# A two-helix minibinder against a rhodanese-like domain

The surface this binder covers, on a rhodanese-like domain-containing protein from Bacteroidota, consists of two largely hydrophobic patches bordered by charged side chains. The 76-residue minibinder lays both its helices across them. None of these binders has been made or tested, so all structures and binding effects are predictions.

Target sequence: MDSFFKDFGNIINGITHLSPKEAYQLCLKGAILLDVRLEIMASYKSFDVPEYLHCHHQEISNYFDRLPKNRPIIVADAVGLRSKEVVIFLIDNGFTIIANLAGGITDWEKDGLPMVVDNKQRLTGSCMCQLRAWGKKSN

Starting binder: NRIERRLERIYRRVYDRITRRFIRIYRRVNREIERNFGGEEAEELKKKARKKLLKQSYGLISIAYDIYKDLLKAFN

Predicted starting complex, target first:
């Protein structure tokens, strides 16, 4: 329960759920958007935000220790359901500045928020999980 | 509640099946393009096929999500 997400979103069962408009504003203020969709879906359409990371939800348990625990993180997927499960997992593993994107990229697009289309440059390497590569860069 | 958790599980399974089917079709189409075309022409055709398949997959995911939301309302 850090102050970064205070007064934003709805808290349901201990999880902060942000509207797309709230999430976008908080990304502009320094939150990392963690996109947990399948890589090829993310490469077709994704979020146009200053700090974007991709790691498929099935890979999160293998690489979550490479996420910065001292940064605010907003987890997003297609519609906000799989990302909610990732938020729960990360909370259970010591993340305290974390929120879910309600409605995922689907509602983000319906709200007219900035999108990146067909941008393979954000997704690097053959692994398709930026967390796999990020930990090596930070070392 | 129990019904909401079950509906979430069902939606996640549908989403996973859509994405797995997309990957299978995408790989098959890429193989056929590589068999019949080369160089820059093959790469351009693969880009077009990828974009069309992704557009269709996005549409199916959105429809499934809308159905899931409607079912939640019906049981709450």

Target Leu38, Ile40, Met41 and Tyr44 form one patch, and Ala78, Val79 and Leu81 form the other. Each candidate is built on the running best and compared with it, and only improvements are carried forward.

## I23L/K55S

For I23L/K55S, the model expects binding to rise. Leucine meets target Leu38 just as isoleucine does, and position 55 only grazes target Tyr44 with either side chain. The contacts do not explain the gain, but both substitutions enter the running best.

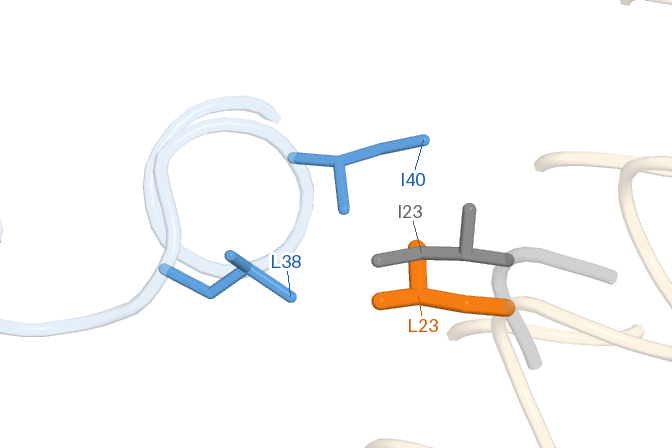
I23L beside target Leu38 and Ile40, with the old side chain gray, the new one orange and target residues blue. Each close-up shows one of several predicted models, with close polar atoms joined by dashes; only those that persist from model to model count as bonds in the text.

## S55F/Y58E

The binder is altered by S55F/Y58E, and its predicted grip loosens. Phenylalanine at 55 still hardly reaches target Tyr44. Binder Tyr58 lies against target Tyr44, Lys45, Ile105 and Glu109; glutamate keeps Tyr44 and forms a salt bridge with Lys45, but loses Ile105 and brings a negative charge near Glu109. Position 58 may prefer nonpolar bulk, although the two substitutions cannot be separated.

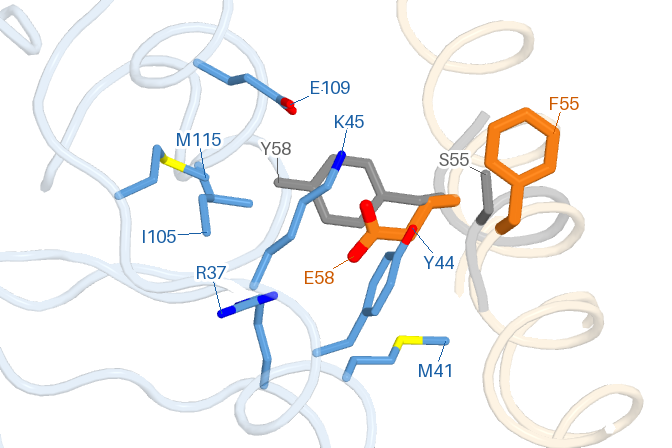
S55F/Y58E among target residues including Tyr44, Lys45, Ile105 and Glu109.

## L54F/Y65R

In the L54F/Y65R variant, the modelled hold is weaker. In the running best, Leu54 nestles among target Ile40, Met41 and Tyr44, while Tyr65 covers target Val79, Gly103 and Thr106 and hydrogen-bonds to Asp107. The candidate cannot be placed reliably on the target, so its new contacts are unknown.

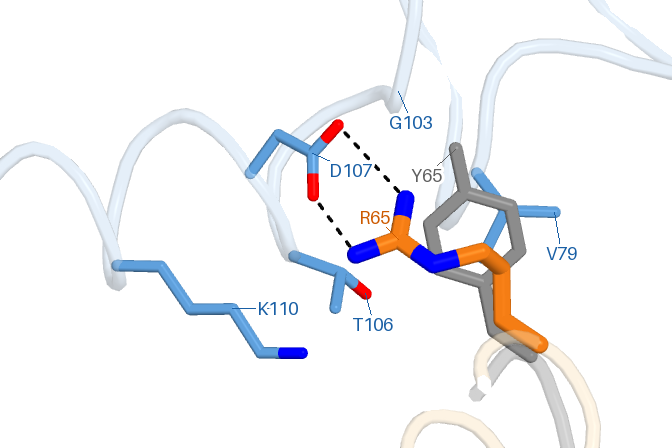
Y65R with target Val79, Gly103, Thr106, Asp107 and Lys110.

## Y65I

For Y65I, binding is expected to fall. Isoleucine retains target Val79 and Thr106 but gives up Gly103 and the hydrogen bond to Asp107. Elsewhere, binder Tyr58 gains contacts while Glu8 loses its salt bridge to target Lys84. A short, branched side chain probably covers this spot less well than a flat ring.

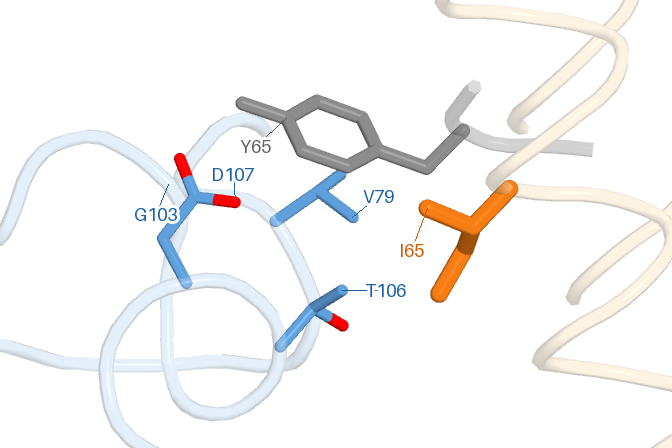
Y65I with target Val79, Gly103, Thr106 and Asp107.

## R12L

The R12L substitution tightens the predicted grip. Arginine pairs with target Glu85 but also sits close to the like-charged Arg82. Leucine instead rests against target Leu81 and Arg82, so relief of repulsion and added nonpolar contact plausibly outweigh the lost salt bridge. Leu12 joins the running best.

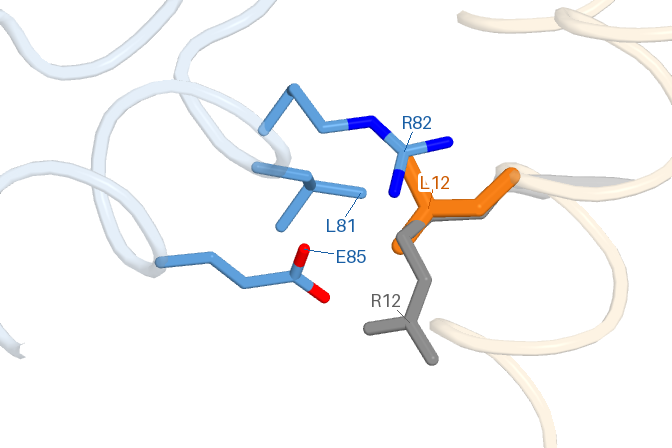
R12L beside target Leu81, Arg82 and Glu85.

## L54S/Y65R

In the L54S/Y65R variant, the computed hold is weaker. Serine keeps target Tyr44 but lets go of Ile40 and Met41. Arginine stays on target Val79 and pairs with Asp107, yet loses Thr106 and approaches Lys110, whose salt bridge to binder Asp66 disappears. Lost hydrophobic contact, charge repulsion or both could be responsible.

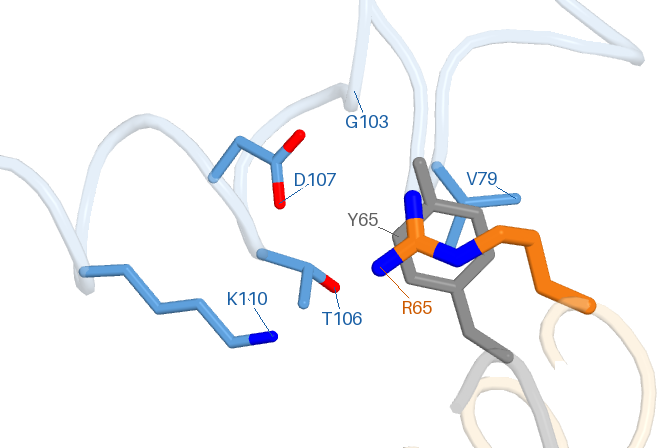
Y65R among target residues including Val79, Asp107 and Lys110.

## Y15E/F75L

For Y15E/F75L, the model expects binding to rise. This is hard to read from the local chemistry: position 15 trades contact with target Ala78 for a like charge near Asp77, and position 75 has no lasting contact either way. The benefit may be indirect, since binder Arg50 gains a salt bridge to target Asp118 and binder Tyr58 reaches target Met41. Both substitutions are carried forward.

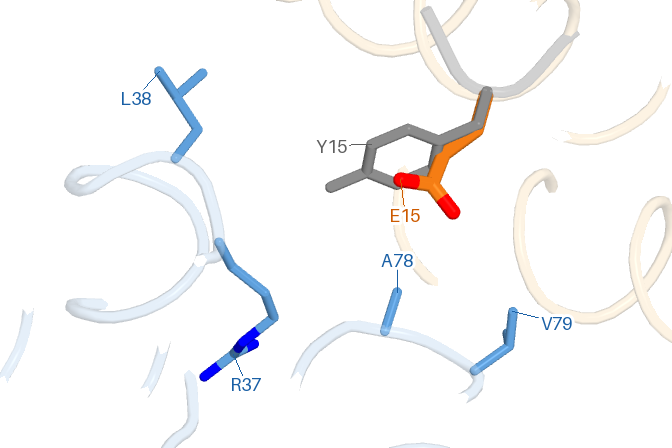
Y15E with target Arg37, Leu38, Ala78 and Val79.

## Y65K

The binder is altered by Y65K, and its predicted grip loosens sharply. Lysine keeps target Val79, hydrogen-bonds to Thr106 and pairs with Asp107, but lies near the positive Lys110. Binder Tyr58 also loses target Arg37 and Met41. The new polar bonds apparently cannot make up for the ring.

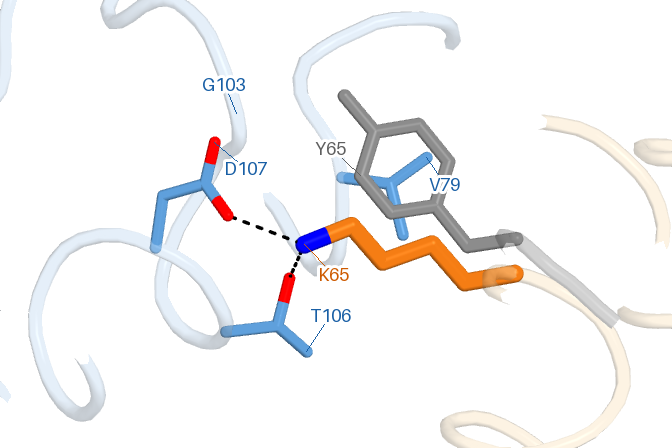
Y65K with target Val79, Gly103, Thr106 and Asp107.

## E15A/R50N

In the E15A/R50N variant, the modelled hold is much weaker. Alanine removes the like charge near target Asp77, while asparagine forfeits arginine's hydrogen bond to target Ser43 and salt bridge to Asp118. Neither new residue engages the target steadily, and binder Ser57 slips off target Met41. The loss cannot be assigned to either substitution alone.

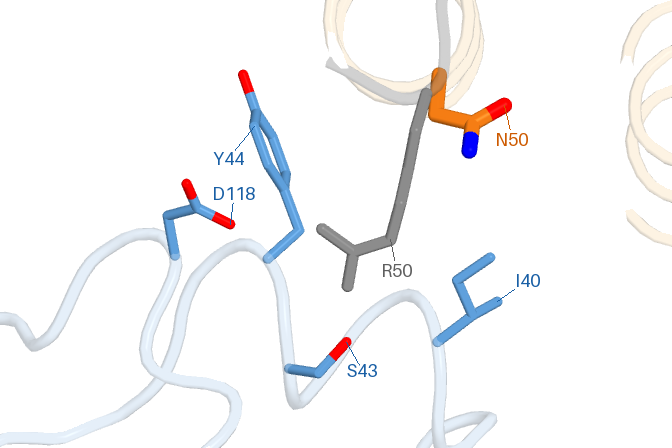
R50N with target Ile40, Ser43, Tyr44 and Asp118.

## E8P/L54I

For E8P/L54I, binding is expected to fall. Isoleucine preserves leucine's contacts with target Ile40, Met41 and Tyr44, whereas proline loses glutamate's contact with target Leu81 and its salt bridge to Lys84. Proline may also disturb the first helix, though a cost from isoleucine's different branching remains possible.

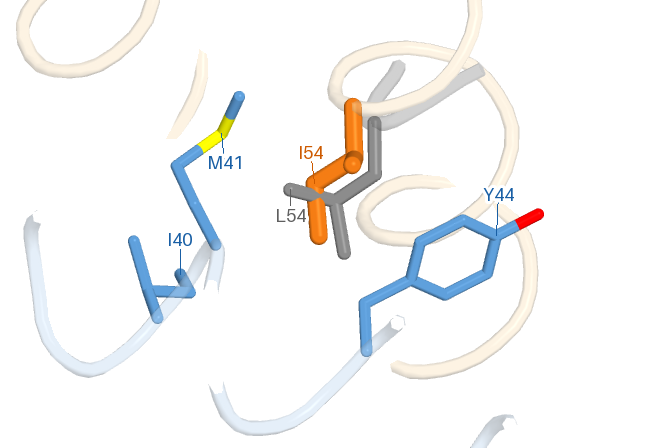
L54I against target Ile40, Met41 and Tyr44.

## D16K/T19N

The D16K/T19N substitutions leave the predicted grip about as it was. Position 16 loses its salt bridge to target Arg82, while asparagine settles against target Leu38, which threonine only brushes. These effects may cancel, or both may be small. The running best stands.

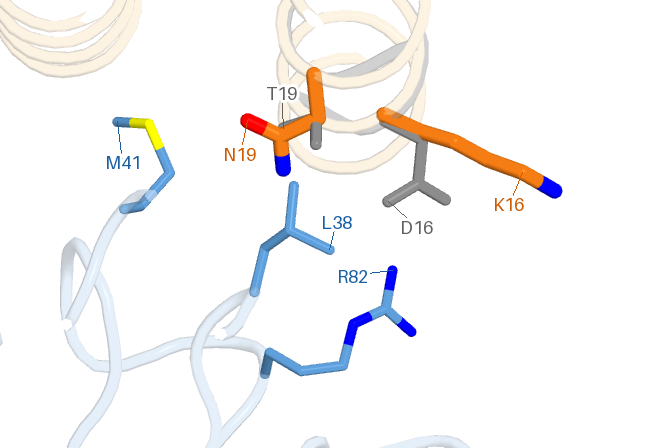
D16K/T19N with target Leu38, Met41 and Arg82.

## Y58M

In the Y58M variant, the computed hold is stronger. Methionine keeps target Tyr44 and Lys45, giving up Met41 and the hydrogen bond to Arg37. Meanwhile binder Thr19 gains target Met41, and binder Tyr65 regains target Gly103. A flexible nonpolar side chain may let the helices seat better. Met58 enters the running best.

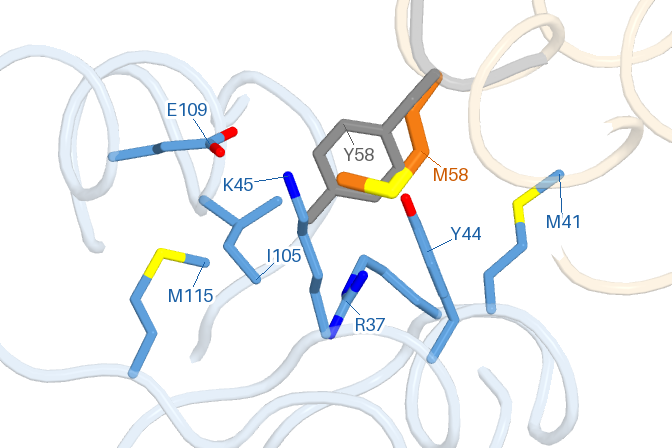
Y58M among target residues including Arg37, Met41, Tyr44 and Lys45.

## K47E

For K47E, the model expects binding to hold roughly level. Lysine has no steady partner here, and glutamate introduces a like charge near target Asp118. New contacts from binder Lys51 to target Tyr44 and Asp118 may compensate. The substitution is not retained.

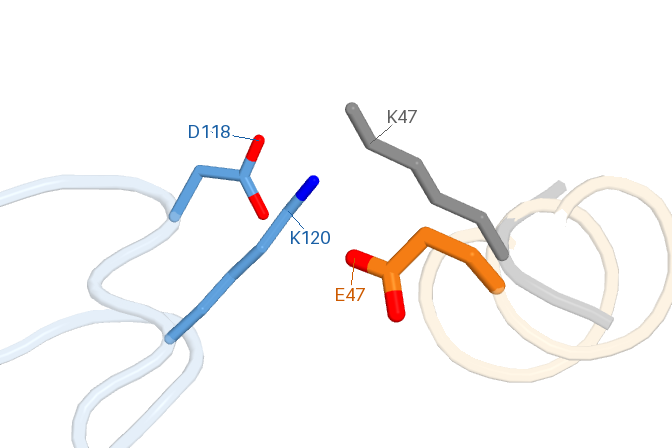
K47E near target Asp118 and Lys120.

## Y11K

The binder is altered by Y11K, and its predicted grip is greatly loosened. Lysine touches target Val79 and Leu81 just as tyrosine does, but a thin, charged chain is probably poor cover for hydrophobic residues. Binder Lys51 also loses its salt bridge to target Asp118, and added contacts at binder Tyr65 do not rescue the candidate.

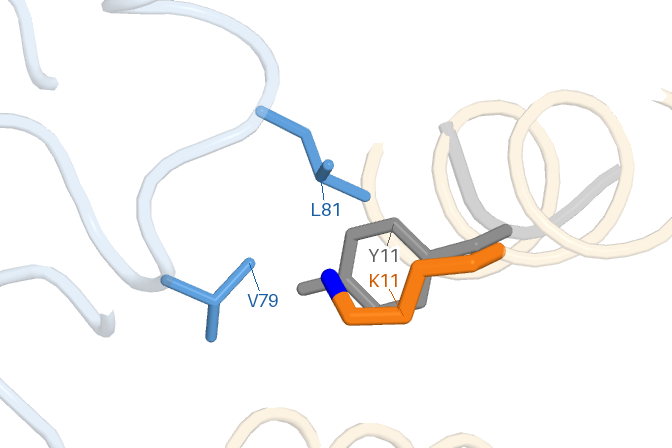
Y11K against target Val79 and Leu81.

## F22L/R50K

In the F22L/R50K variant, the modelled hold is essentially unchanged. Position 22 shifts from target Ile40 to Met41, exchanging one hydrophobic partner for another. Lysine at 50 loses target Ile40 and Ser43 but also escapes the like charge of Lys120, which may balance the cost. Neither substitution is kept.

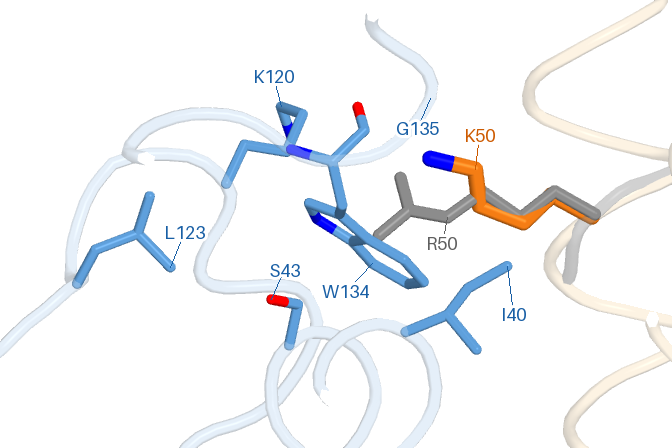
R50K among target residues including Ile40, Ser43 and Lys120.

## Y65T

For Y65T, binding is expected to fall steeply. Threonine keeps target Val79 and exchanges Gly103 for Thr106, while binder Thr19 loses target Met41. A hydroxyl on a small side chain seems no replacement for tyrosine, again pointing to the ring's reach and breadth.

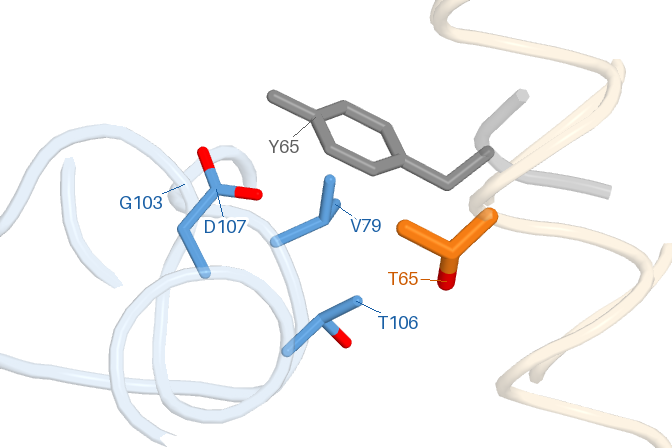
Y65T with target Val79, Gly103, Thr106 and Asp107.

## R50K

R50K alone leaves the predicted grip much as it was. Lysine stays against target Ile40 and near Lys120 but drops the hydrogen bond to Ser43, suggesting that this bond contributes little. The running best keeps arginine.

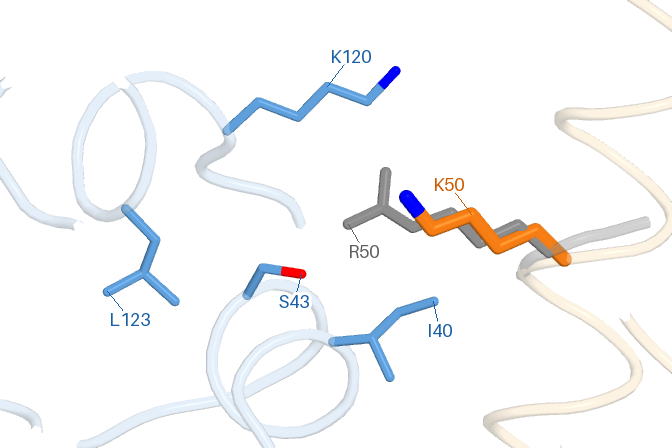
R50K with target Ile40, Ser43, Lys120 and Leu123.

## The final design: R12L/Y15E/I23L/K55S/Y58M/F75L

The best design overall is the Y58M candidate, with the substitutions it inherits. It is predicted to bind far better than the start, and its interface is modelled with confidence.

Final binder: NRIERRLERIYLRVEDRITRRFLRIYRRVNREIERNFGGEEAEELKKKARKKLLSQSMGLISIAYDIYKDLLKALN

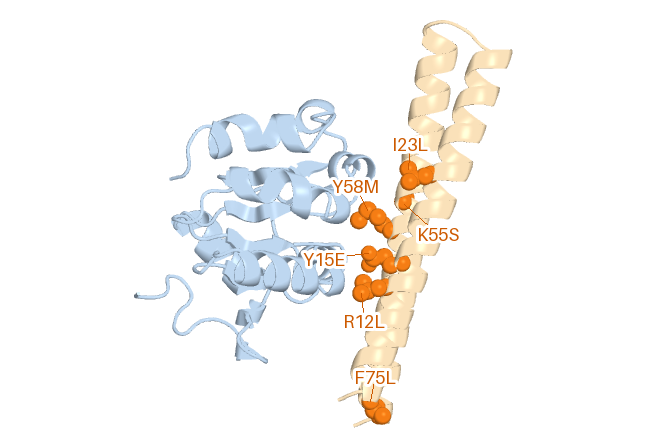
The final complex, with the target pale blue, the binder pale orange and side chains that differ from the start as orange spheres.

## What this target wants

Around target Val79 and Leu81, the predictions favor broad, uncharged side chains, supplied by binder Tyr11, Leu12, Tyr65 and Tyr68. Single substitutions give the clearest evidence: tyrosine beats isoleucine, lysine and threonine at 65, tyrosine far surpasses lysine at 11, and leucine beats arginine at 12.

Over target Leu38, Ile40, Met41 and Tyr44, they favor hydrophobic cover from binder Phe22, Leu23, Tyr26, Leu54, Met58 and Ile61. Methionine outperforms tyrosine at 58. Leucine is the safest choice at 54, although its replacements all come paired with other substitutions, and positions 26, 61 and 68 are never varied.

At the rim, binder Glu8, Asp16, Lys51 and Asp66 pair with target Lys84, Arg82, Asp118 and Lys110 respectively, and binder position 50 accepts arginine or lysine. The predictions argue against positive charge at binder positions 11, 12 and 65 and, less certainly, against glutamate at 58, proline at 8 and the E15A/R50N pair. Above all, they favor keeping the two patches covered over trading that cover for a new salt bridge.